# Mutating a helical minibinder against a DUF6892 domain protein

The target is a DUF6892 domain-containing protein from Pseudonocardiaceae: MSQPIPFTDTNFKLAVVQELMYNQDLLPEFDLREYAAQQGFTYDAGSVEAVPEALAYFEALEVPVELADKITEIEMDGGNEIYLEIAPNWDGEDGLFDVDEFADLRHFPNLKSMTLLYTGNEEALETLRARGIEADWL

The starting binder has 65 residues: NEEEIERRLLKLVRIHSRMARKLAERLEEDPDDEENIFLFEAHFEFFIRYLNEYIESRRRRRRRQ

Folding the sequences together gives this model.
């Protein structure tokens, strides 16, 4: 059995899983409505909050270490499928998906470009650029 | 500051325009999906709201300058 990537930051993991699961089709796709039916829970489509069961799914998801080399770019786009699946009616006013910690970069030797959701933390861009990664705010 | 507020409004404008676009793509595949119709309308409404707030913020800043 392959070993999972040991992520330390959930939101960094979500950005990686977007790329692997929805952009590259390398992980089985998660669909919130299908998952809710399978697991027997309901959610309020009108809520601006994350669906806890969806967030827990991604927090528990194991990403095989073999997929780390497939990551060459990460784009934290507000319309990313993973954000819609976790918080379908998210209003965007909180930092729900913001990334400010980059220890997980150590797992992705081929990462060349990362676009971040705006936080105002210019140190985040400097950290990425110091590692040779092209970085900007979305 | 006002520049920071405007950057956060533009973030919200981009979030909701992109979510609305994604939901419109899903509706093209299934136009009768009532949950996605609701979500599309919600994100489109957020987009309009935050765009209007951005425009008003720009007008206030120009009047002070």

The site consists mostly of target loops. Binder helix 1 runs from target Tyr118 and Leu138 past Gly78 and Trp90 to Glu85, while helix 2 meets target Arg33, Tyr43, Ala45 and the Pro88–Glu93 loop. No binder was made or tested, and all structures and binding effects are computed. Each trial mutates the parent sequence, the best binder so far.

## Helix 2 and the Tyr118 end of helix 1

Trial 1 is F38S+A42I. Binder Phe38 rests on target Ala45 and Gly46, and Ala42 grazes target Asn89. Predicted affinity falls. Ser38 has no stable contact and Ile42 adds none, so the lost aromatic packing is a plausible cause.

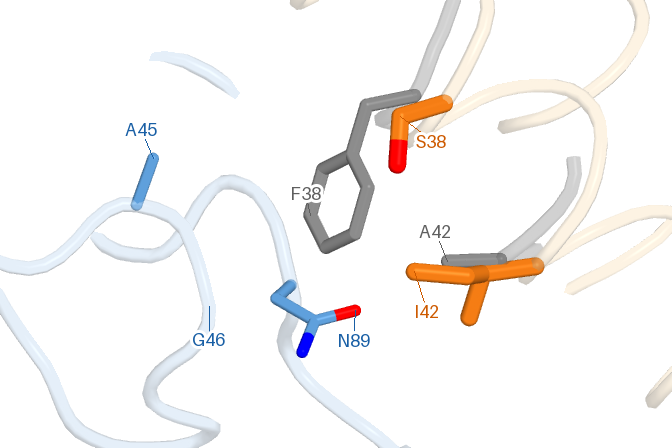
F38S+A42I near target Ala45, Gly46 and Asn89, with old side chains gray, new ones orange and target residues blue. Here and below, any dashes link polar atoms that lie close in one sampled model; a bond that most other predictions lack is treated as absent in the text.

Trial 2, K11Y+F46Y, replaces a lysine that pairs with target Asp98 and contacts Tyr118, and a phenylalanine lying against target Asp91. The predicted effect is positive, and both mutations enter the parent sequence. Binder Tyr11 packs against target Leu117, Tyr118 and Leu138, a hydrophobic patch suited to a ring. Binder Tyr46 keeps the Asp91 contact and hydrogen-bonds to target Asn89. Either could supply the gain.

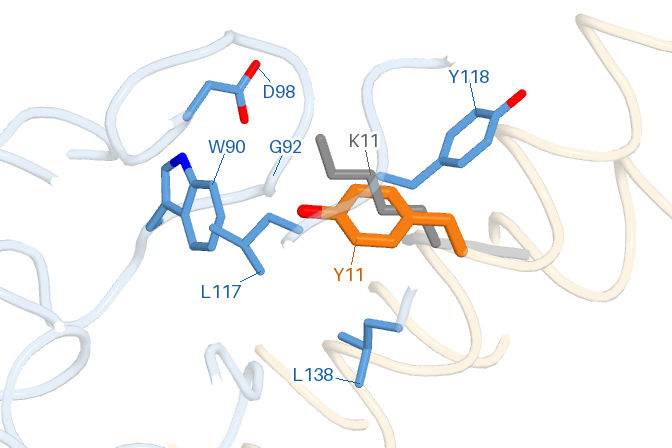
K11Y among target Asp98, Leu117, Tyr118 and Leu138.

## The Gly78–Trp90 surface and its flanks

In trial 3, I15G+N36E, binder Ile15 starts against target Gly78 and Trp90, and Asn36 only brushes target Arg33. Predicted affinity falls sharply. Glu36 forms a salt bridge with that arginine, but Gly15 hardly reaches the target. Removing a central side chain probably costs more than a peripheral charge pair returns.

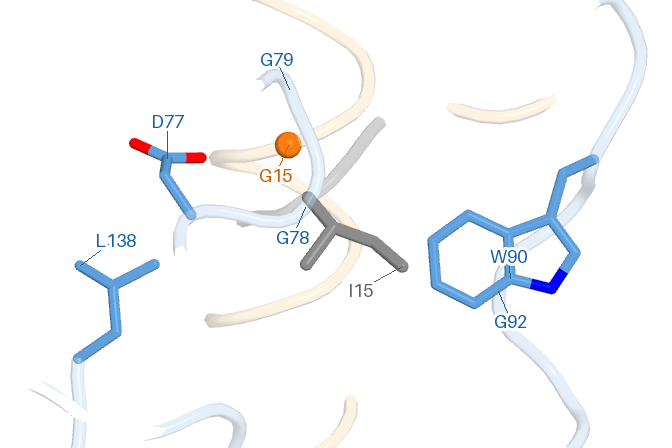
I15G beside target Asp77, Gly78, Gly79 and Trp90.

Trial 4 is Y11M+Y46R, changing the binder tyrosines on the target's Leu117 patch and at its Asn89. The variant scores level with the parent sequence and is not kept. Met11 still covers target Leu117 and Tyr118, and Arg46 hydrogen-bonds to target Asn89 and the Trp90 backbone. Each seems to preserve much of its tyrosine's role.

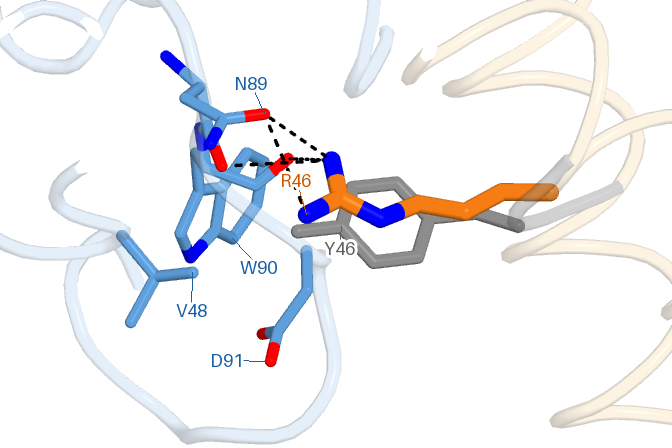
Y46R with target Val48, Asn89, Trp90 and Asp91.

## The Arg33 edge

Trial 5, Y11I+E35W, alters binder Tyr11 again, along with Glu35, which pairs with target Arg33, hydrogen-bonds to Tyr43 and touches Ala45. The predicted effect is negative. Trp35 trades those polar bonds for packing that extends to target Pro88, while Ile11 retains only target Tyr118. Poorer coverage of the leucine patch may contribute.

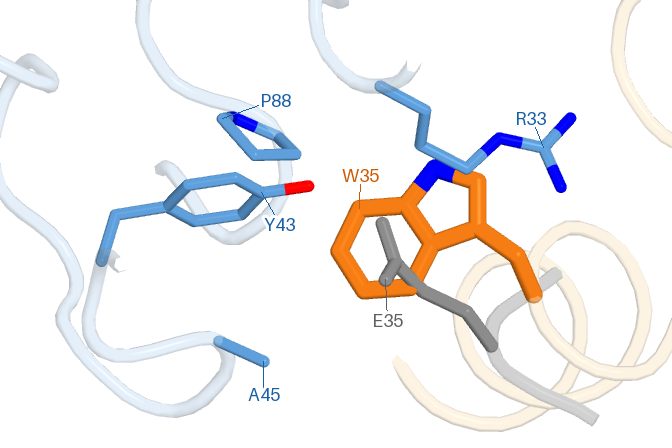
E35W with target Arg33, Tyr43, Ala45 and Pro88.

Trial 6 combines E35R+Y50D. Binder Glu35 faces target Arg33, and Tyr50 packs against and hydrogen-bonds to target Glu93. The pair scores far below the parent sequence. Arg35 now lies near the target's arginine and Asp50 near its glutamate, so repulsion is likely at both positions.

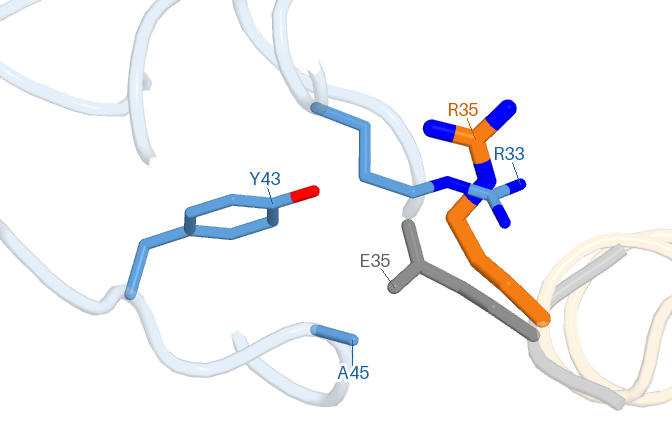
E35R near target Arg33, Tyr43 and Ala45.

## Asp77 and the Pro88–Glu93 loop

Trial 7 is I15M+R18Y. Binder Ile15 covers target Gly78 and Trp90, and Arg18 forms a salt bridge with target Asp77. Predicted affinity drops. Met15 keeps the packing and adds target Gly92, and Tyr18 leans on Asp77. Binder Met19, however, loses target Gly78 and Trp90, suggesting that the new side chains disturb how the helix sits.

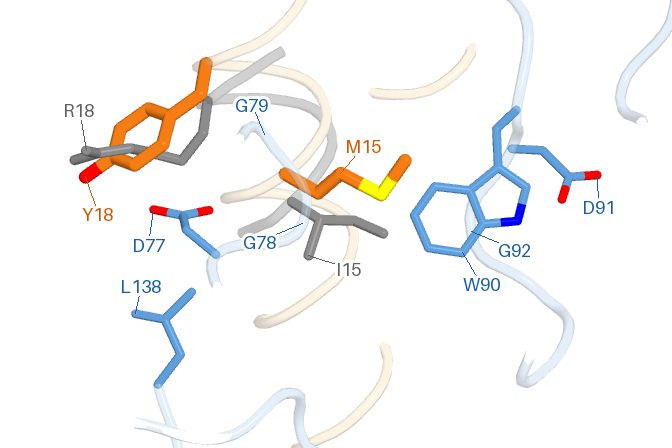
I15M+R18Y with target Asp77, Gly78, Trp90 and Gly92.

Trial 8, R8N+L39K, changes an arginine bonded to the target Tyr118 backbone and a leucine resting on target Pro88 and Asn89. The predicted effect is strongly negative. Asn8 makes no lasting contact, and Lys39 keeps only Pro88. The shorter reach at 8 and the charge on a packing surface at 39 may both matter.

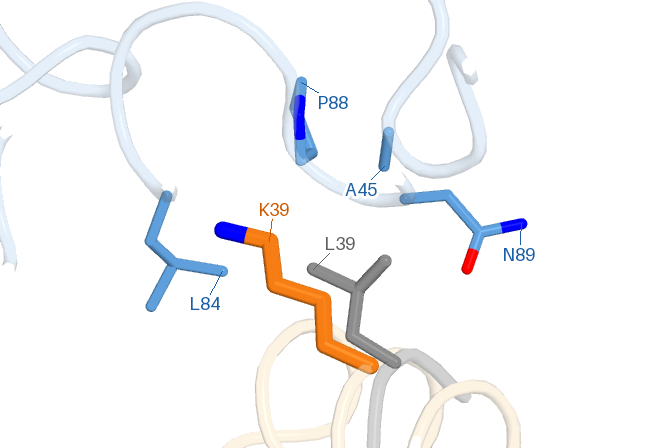
L39K beside target Pro88 and Asn89.

In trial 9, Y46W+Y50N, the original binder tyrosines hydrogen-bond to target Asn89 and Glu93, respectively. This variant scores below the parent sequence. Trp46 packs more widely, reaching target Val48 and Trp90, but loses the hydrogen bonds, and Asn50 scarcely meets Glu93. Extra surface apparently does not replace these polar contacts.

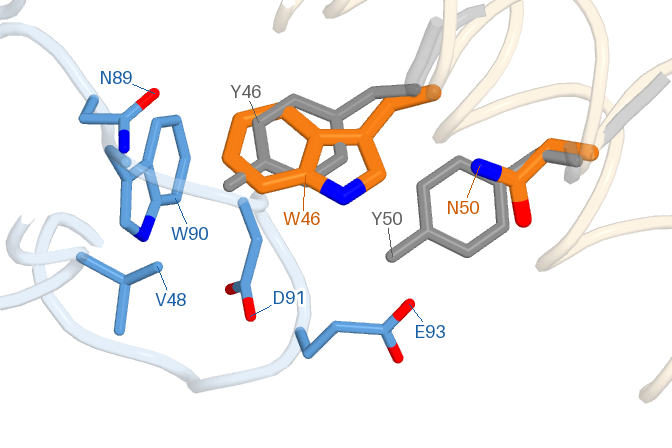
Y46W+Y50N with target Val48, Asn89, Trp90, Asp91 and Glu93.

## Helix 1 from Leu138 to Leu84, and the adjoining loop

Trial 10 is R14F+L23V. Binder Arg14 packs on target Leu138 and bonds to its backbone, while Leu23 skims target Leu84. Predicted affinity is essentially unchanged, and the parent sequence stays. Phe14 finds no steady partner, and Val23 settles against Leu84. The changes may offset each other, or both may matter little.

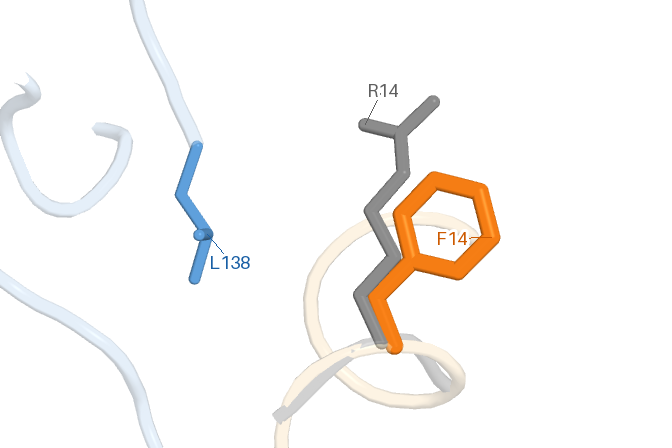
R14F near target Leu138.

Trial 11, L12N+H43Y, replaces binder Leu12, which lies on target Gly92, and His43, which bonds to the target Pro88 backbone and touches Asn89. Predicted affinity falls steeply. Tyr43 of the binder gains contacts with target Leu84 and Trp90, but Asn12 has almost none, and binder Met19 leaves Leu84. Lost packing at 12 or crowding at 43 could be responsible.

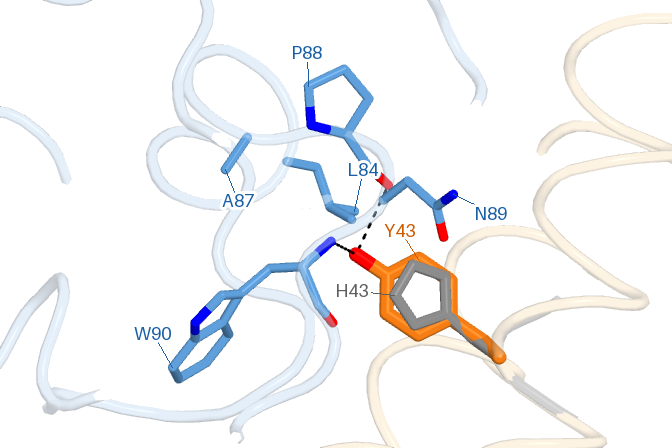
H43Y with target Leu84, Pro88, Asn89 and Trp90.

Trial 12 tests R8Y+L12W, at the binder's contacts with the target Tyr118 backbone and Gly92. It scores far below the parent sequence. Tyr8 holds no stable contact. Trp12 reaches target Trp90, but binder Ile15 loses that residue, and Glu4 and Arg7 no longer pack on target Tyr118. The large rings may displace helix 1.

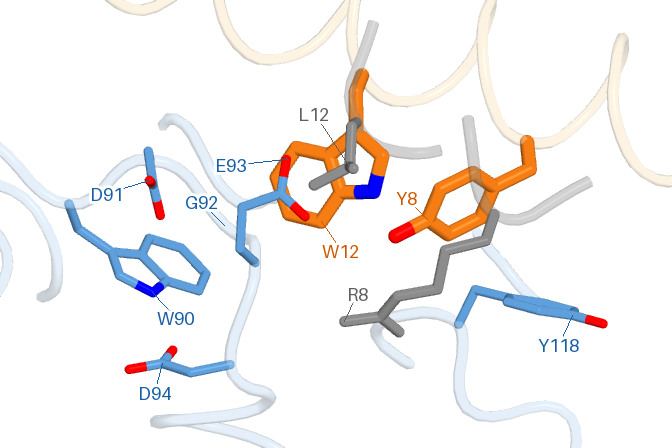
R8Y+L12W with target Trp90, Gly92 and Tyr118.

Trial 13 is H16M+H43Y. Binder His16 and His43 hydrogen-bond to the backbone of target Asp91 and Pro88, respectively. The predicted effect is severely negative. No reliable binding arrangement emerges, so new contacts cannot be assigned. H43Y recurs from trial 11, which casts suspicion on it, although losing the His16 bond could also matter.

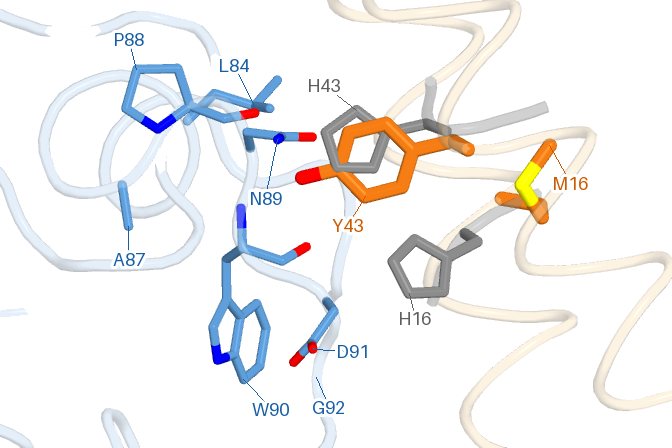
H16M+H43Y, overlaid on the parent sequence's pose, with target Pro88, Asn89, Trp90 and Asp91.

In trial 14, L39F+A42V, binder Leu39 initially packs on target Pro88 and Asn89, with Ala42 just at the edge of Asn89. Predicted affinity declines. Phe39 adds target Ala45, but binder Glu35 and Phe38 lose it, and Val42 contributes little. The ring may simply take over its neighbors' contact.

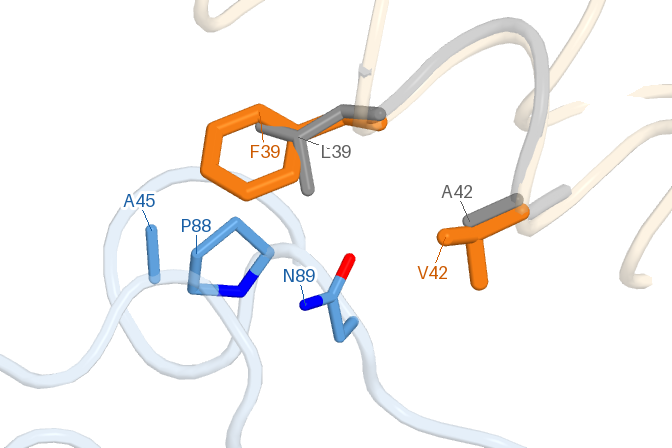
L39F+A42V with target Ala45, Pro88 and Asn89.

## Helix 1 across Gly78, and helix 2 at Arg33

Trial 15, I15L+R18G, changes the isoleucine on target Gly78 and Trp90 and the arginine paired with target Asp77. Predicted affinity rises, and both mutations join the parent sequence. Leu15 keeps its packing and extends to target Leu138. Gly18 makes little contact, but binder Lys22 now packs on target Gly79 and Leu23 on Leu84. Less bulk at 18 may let the helix settle closer, outweighing the lost salt bridge.

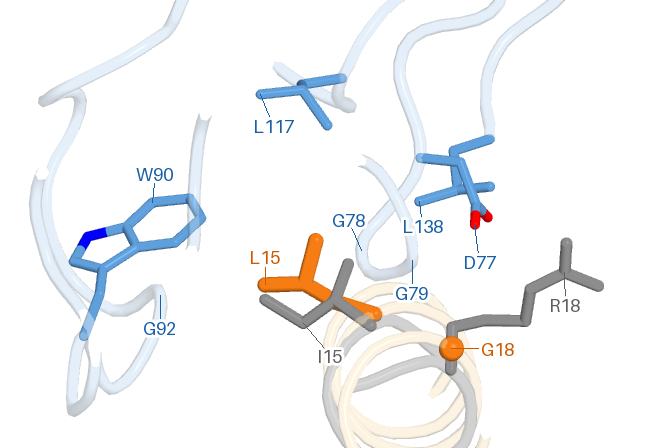
I15L+R18G with target Asp77, Gly78, Gly79, Trp90 and Leu138.

Trial 16 is R14K+L15I. Both binder residues touch target Leu138, and Leu15 also covers Gly78 and Trp90. The variant scores about the same and is not retained. Lys14 and Ile15 reproduce these contacts. Since isoleucine returns at no evident cost, Gly18 is the likelier source of the preceding gain, though R14K makes the comparison imperfect.

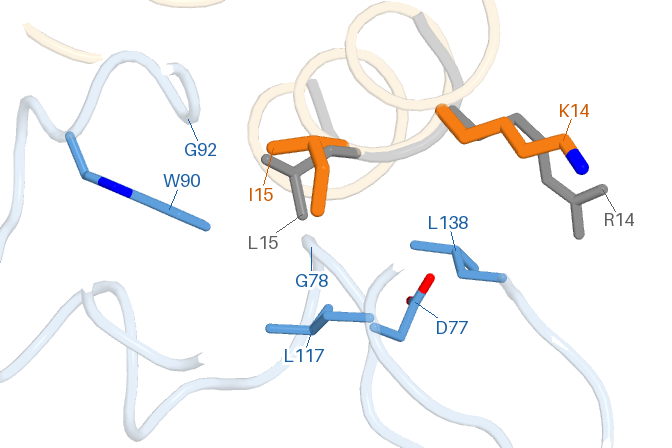
R14K+L15I with target Gly78, Trp90 and Leu138.

Trial 17, L15R+R26W, replaces that same leucine and an arginine paired with target Glu85. The predicted effect is neutral, leaving the parent sequence in place. Arg15 packs against target Gly78, Trp90 and Leu117, perhaps using its aliphatic stem much like a leucine. Trp26 exchanges the salt bridge for packing on target Glu81 and Leu84.

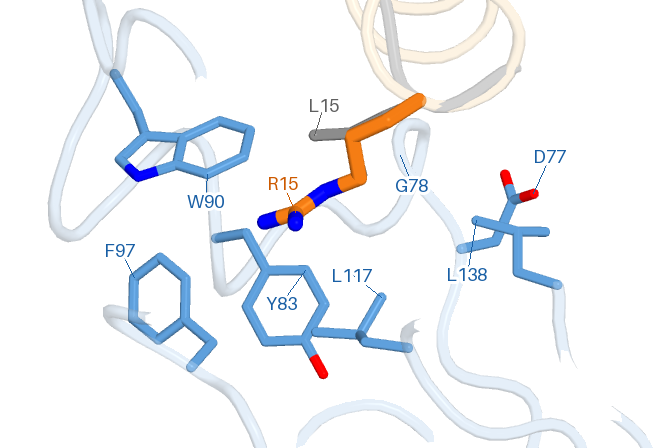
L15R with target Gly78, Trp90 and Leu117.

Trial 18 is E35T+A42Q. Binder Glu35 bonds to target Arg33 and Tyr43, while Ala42 grazes target Asn89. Predicted affinity holds steady, and neither mutation is kept. Thr35 largely withdraws from the target, and Gln42 packs on Asn89. Either the glutamate's bonds are dispensable or the glutamine compensates.

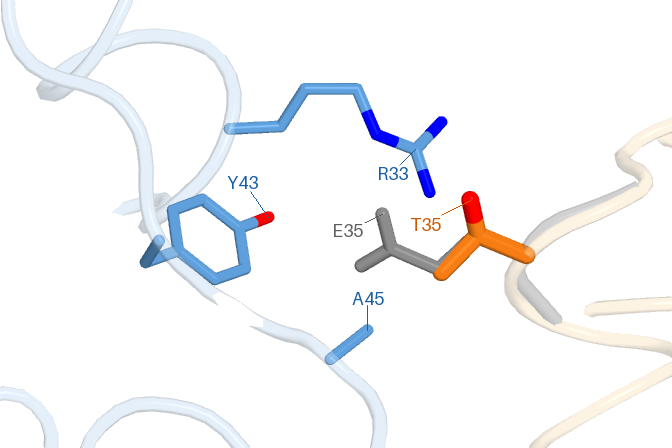
E35T near target Arg33, Tyr43 and Ala45.

## The resulting complex

The best design carries K11Y+I15L+R18G+F46Y. It scores far above the starting binder, with a confidently predicted interface.

Its sequence is: NEEEIERRLLYLVRLHSGMARKLAERLEEDPDDEENIFLFEAHFEYFIRYLNEYIESRRRRRRRQ

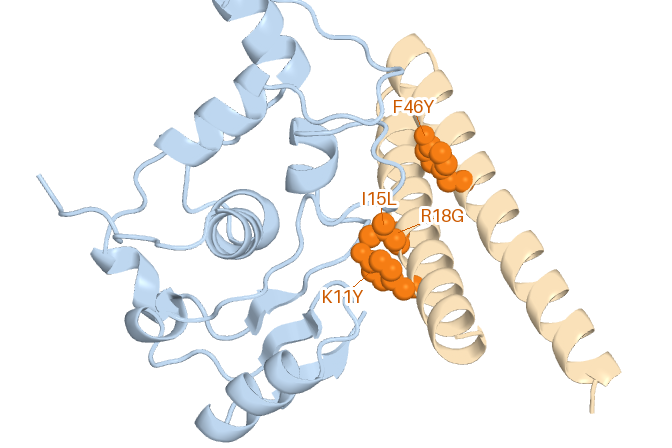
The final complex, with the target pale blue, the binder pale orange and side chains that differ from the start as orange spheres.

## What the predictions favor

Because the mutations come in pairs, single-position preferences are inferences. On binder helix 1, the predictions favor tyrosine or methionine at 11 over the target's Leu117 and Tyr118, and a substantial side chain at 15 over its Gly78 and Trp90. Leucine, isoleucine and arginine all appear to serve there. They also favor glycine at 18, and keeping Arg8, Leu12 and His16 near target Gly92 and Asp91.

On binder helix 2, they favor Phe38 against target Ala45 and Gly46, and Leu39 and His43 at target Pro88 and Asn89. Position 46 suits a hydrogen-bond donor that reaches Asn89, such as tyrosine or arginine, and Tyr50 suits target Glu93. Binder positions 14, 23 and 26 look more tolerant, and the salt bridge from 35 appears replaceable.

The changes to avoid are glycine at binder position 15, like charges facing target Arg33 or Glu93, and larger rings at binder positions 12, 39 and 43, where added contacts accompany lower predicted affinity.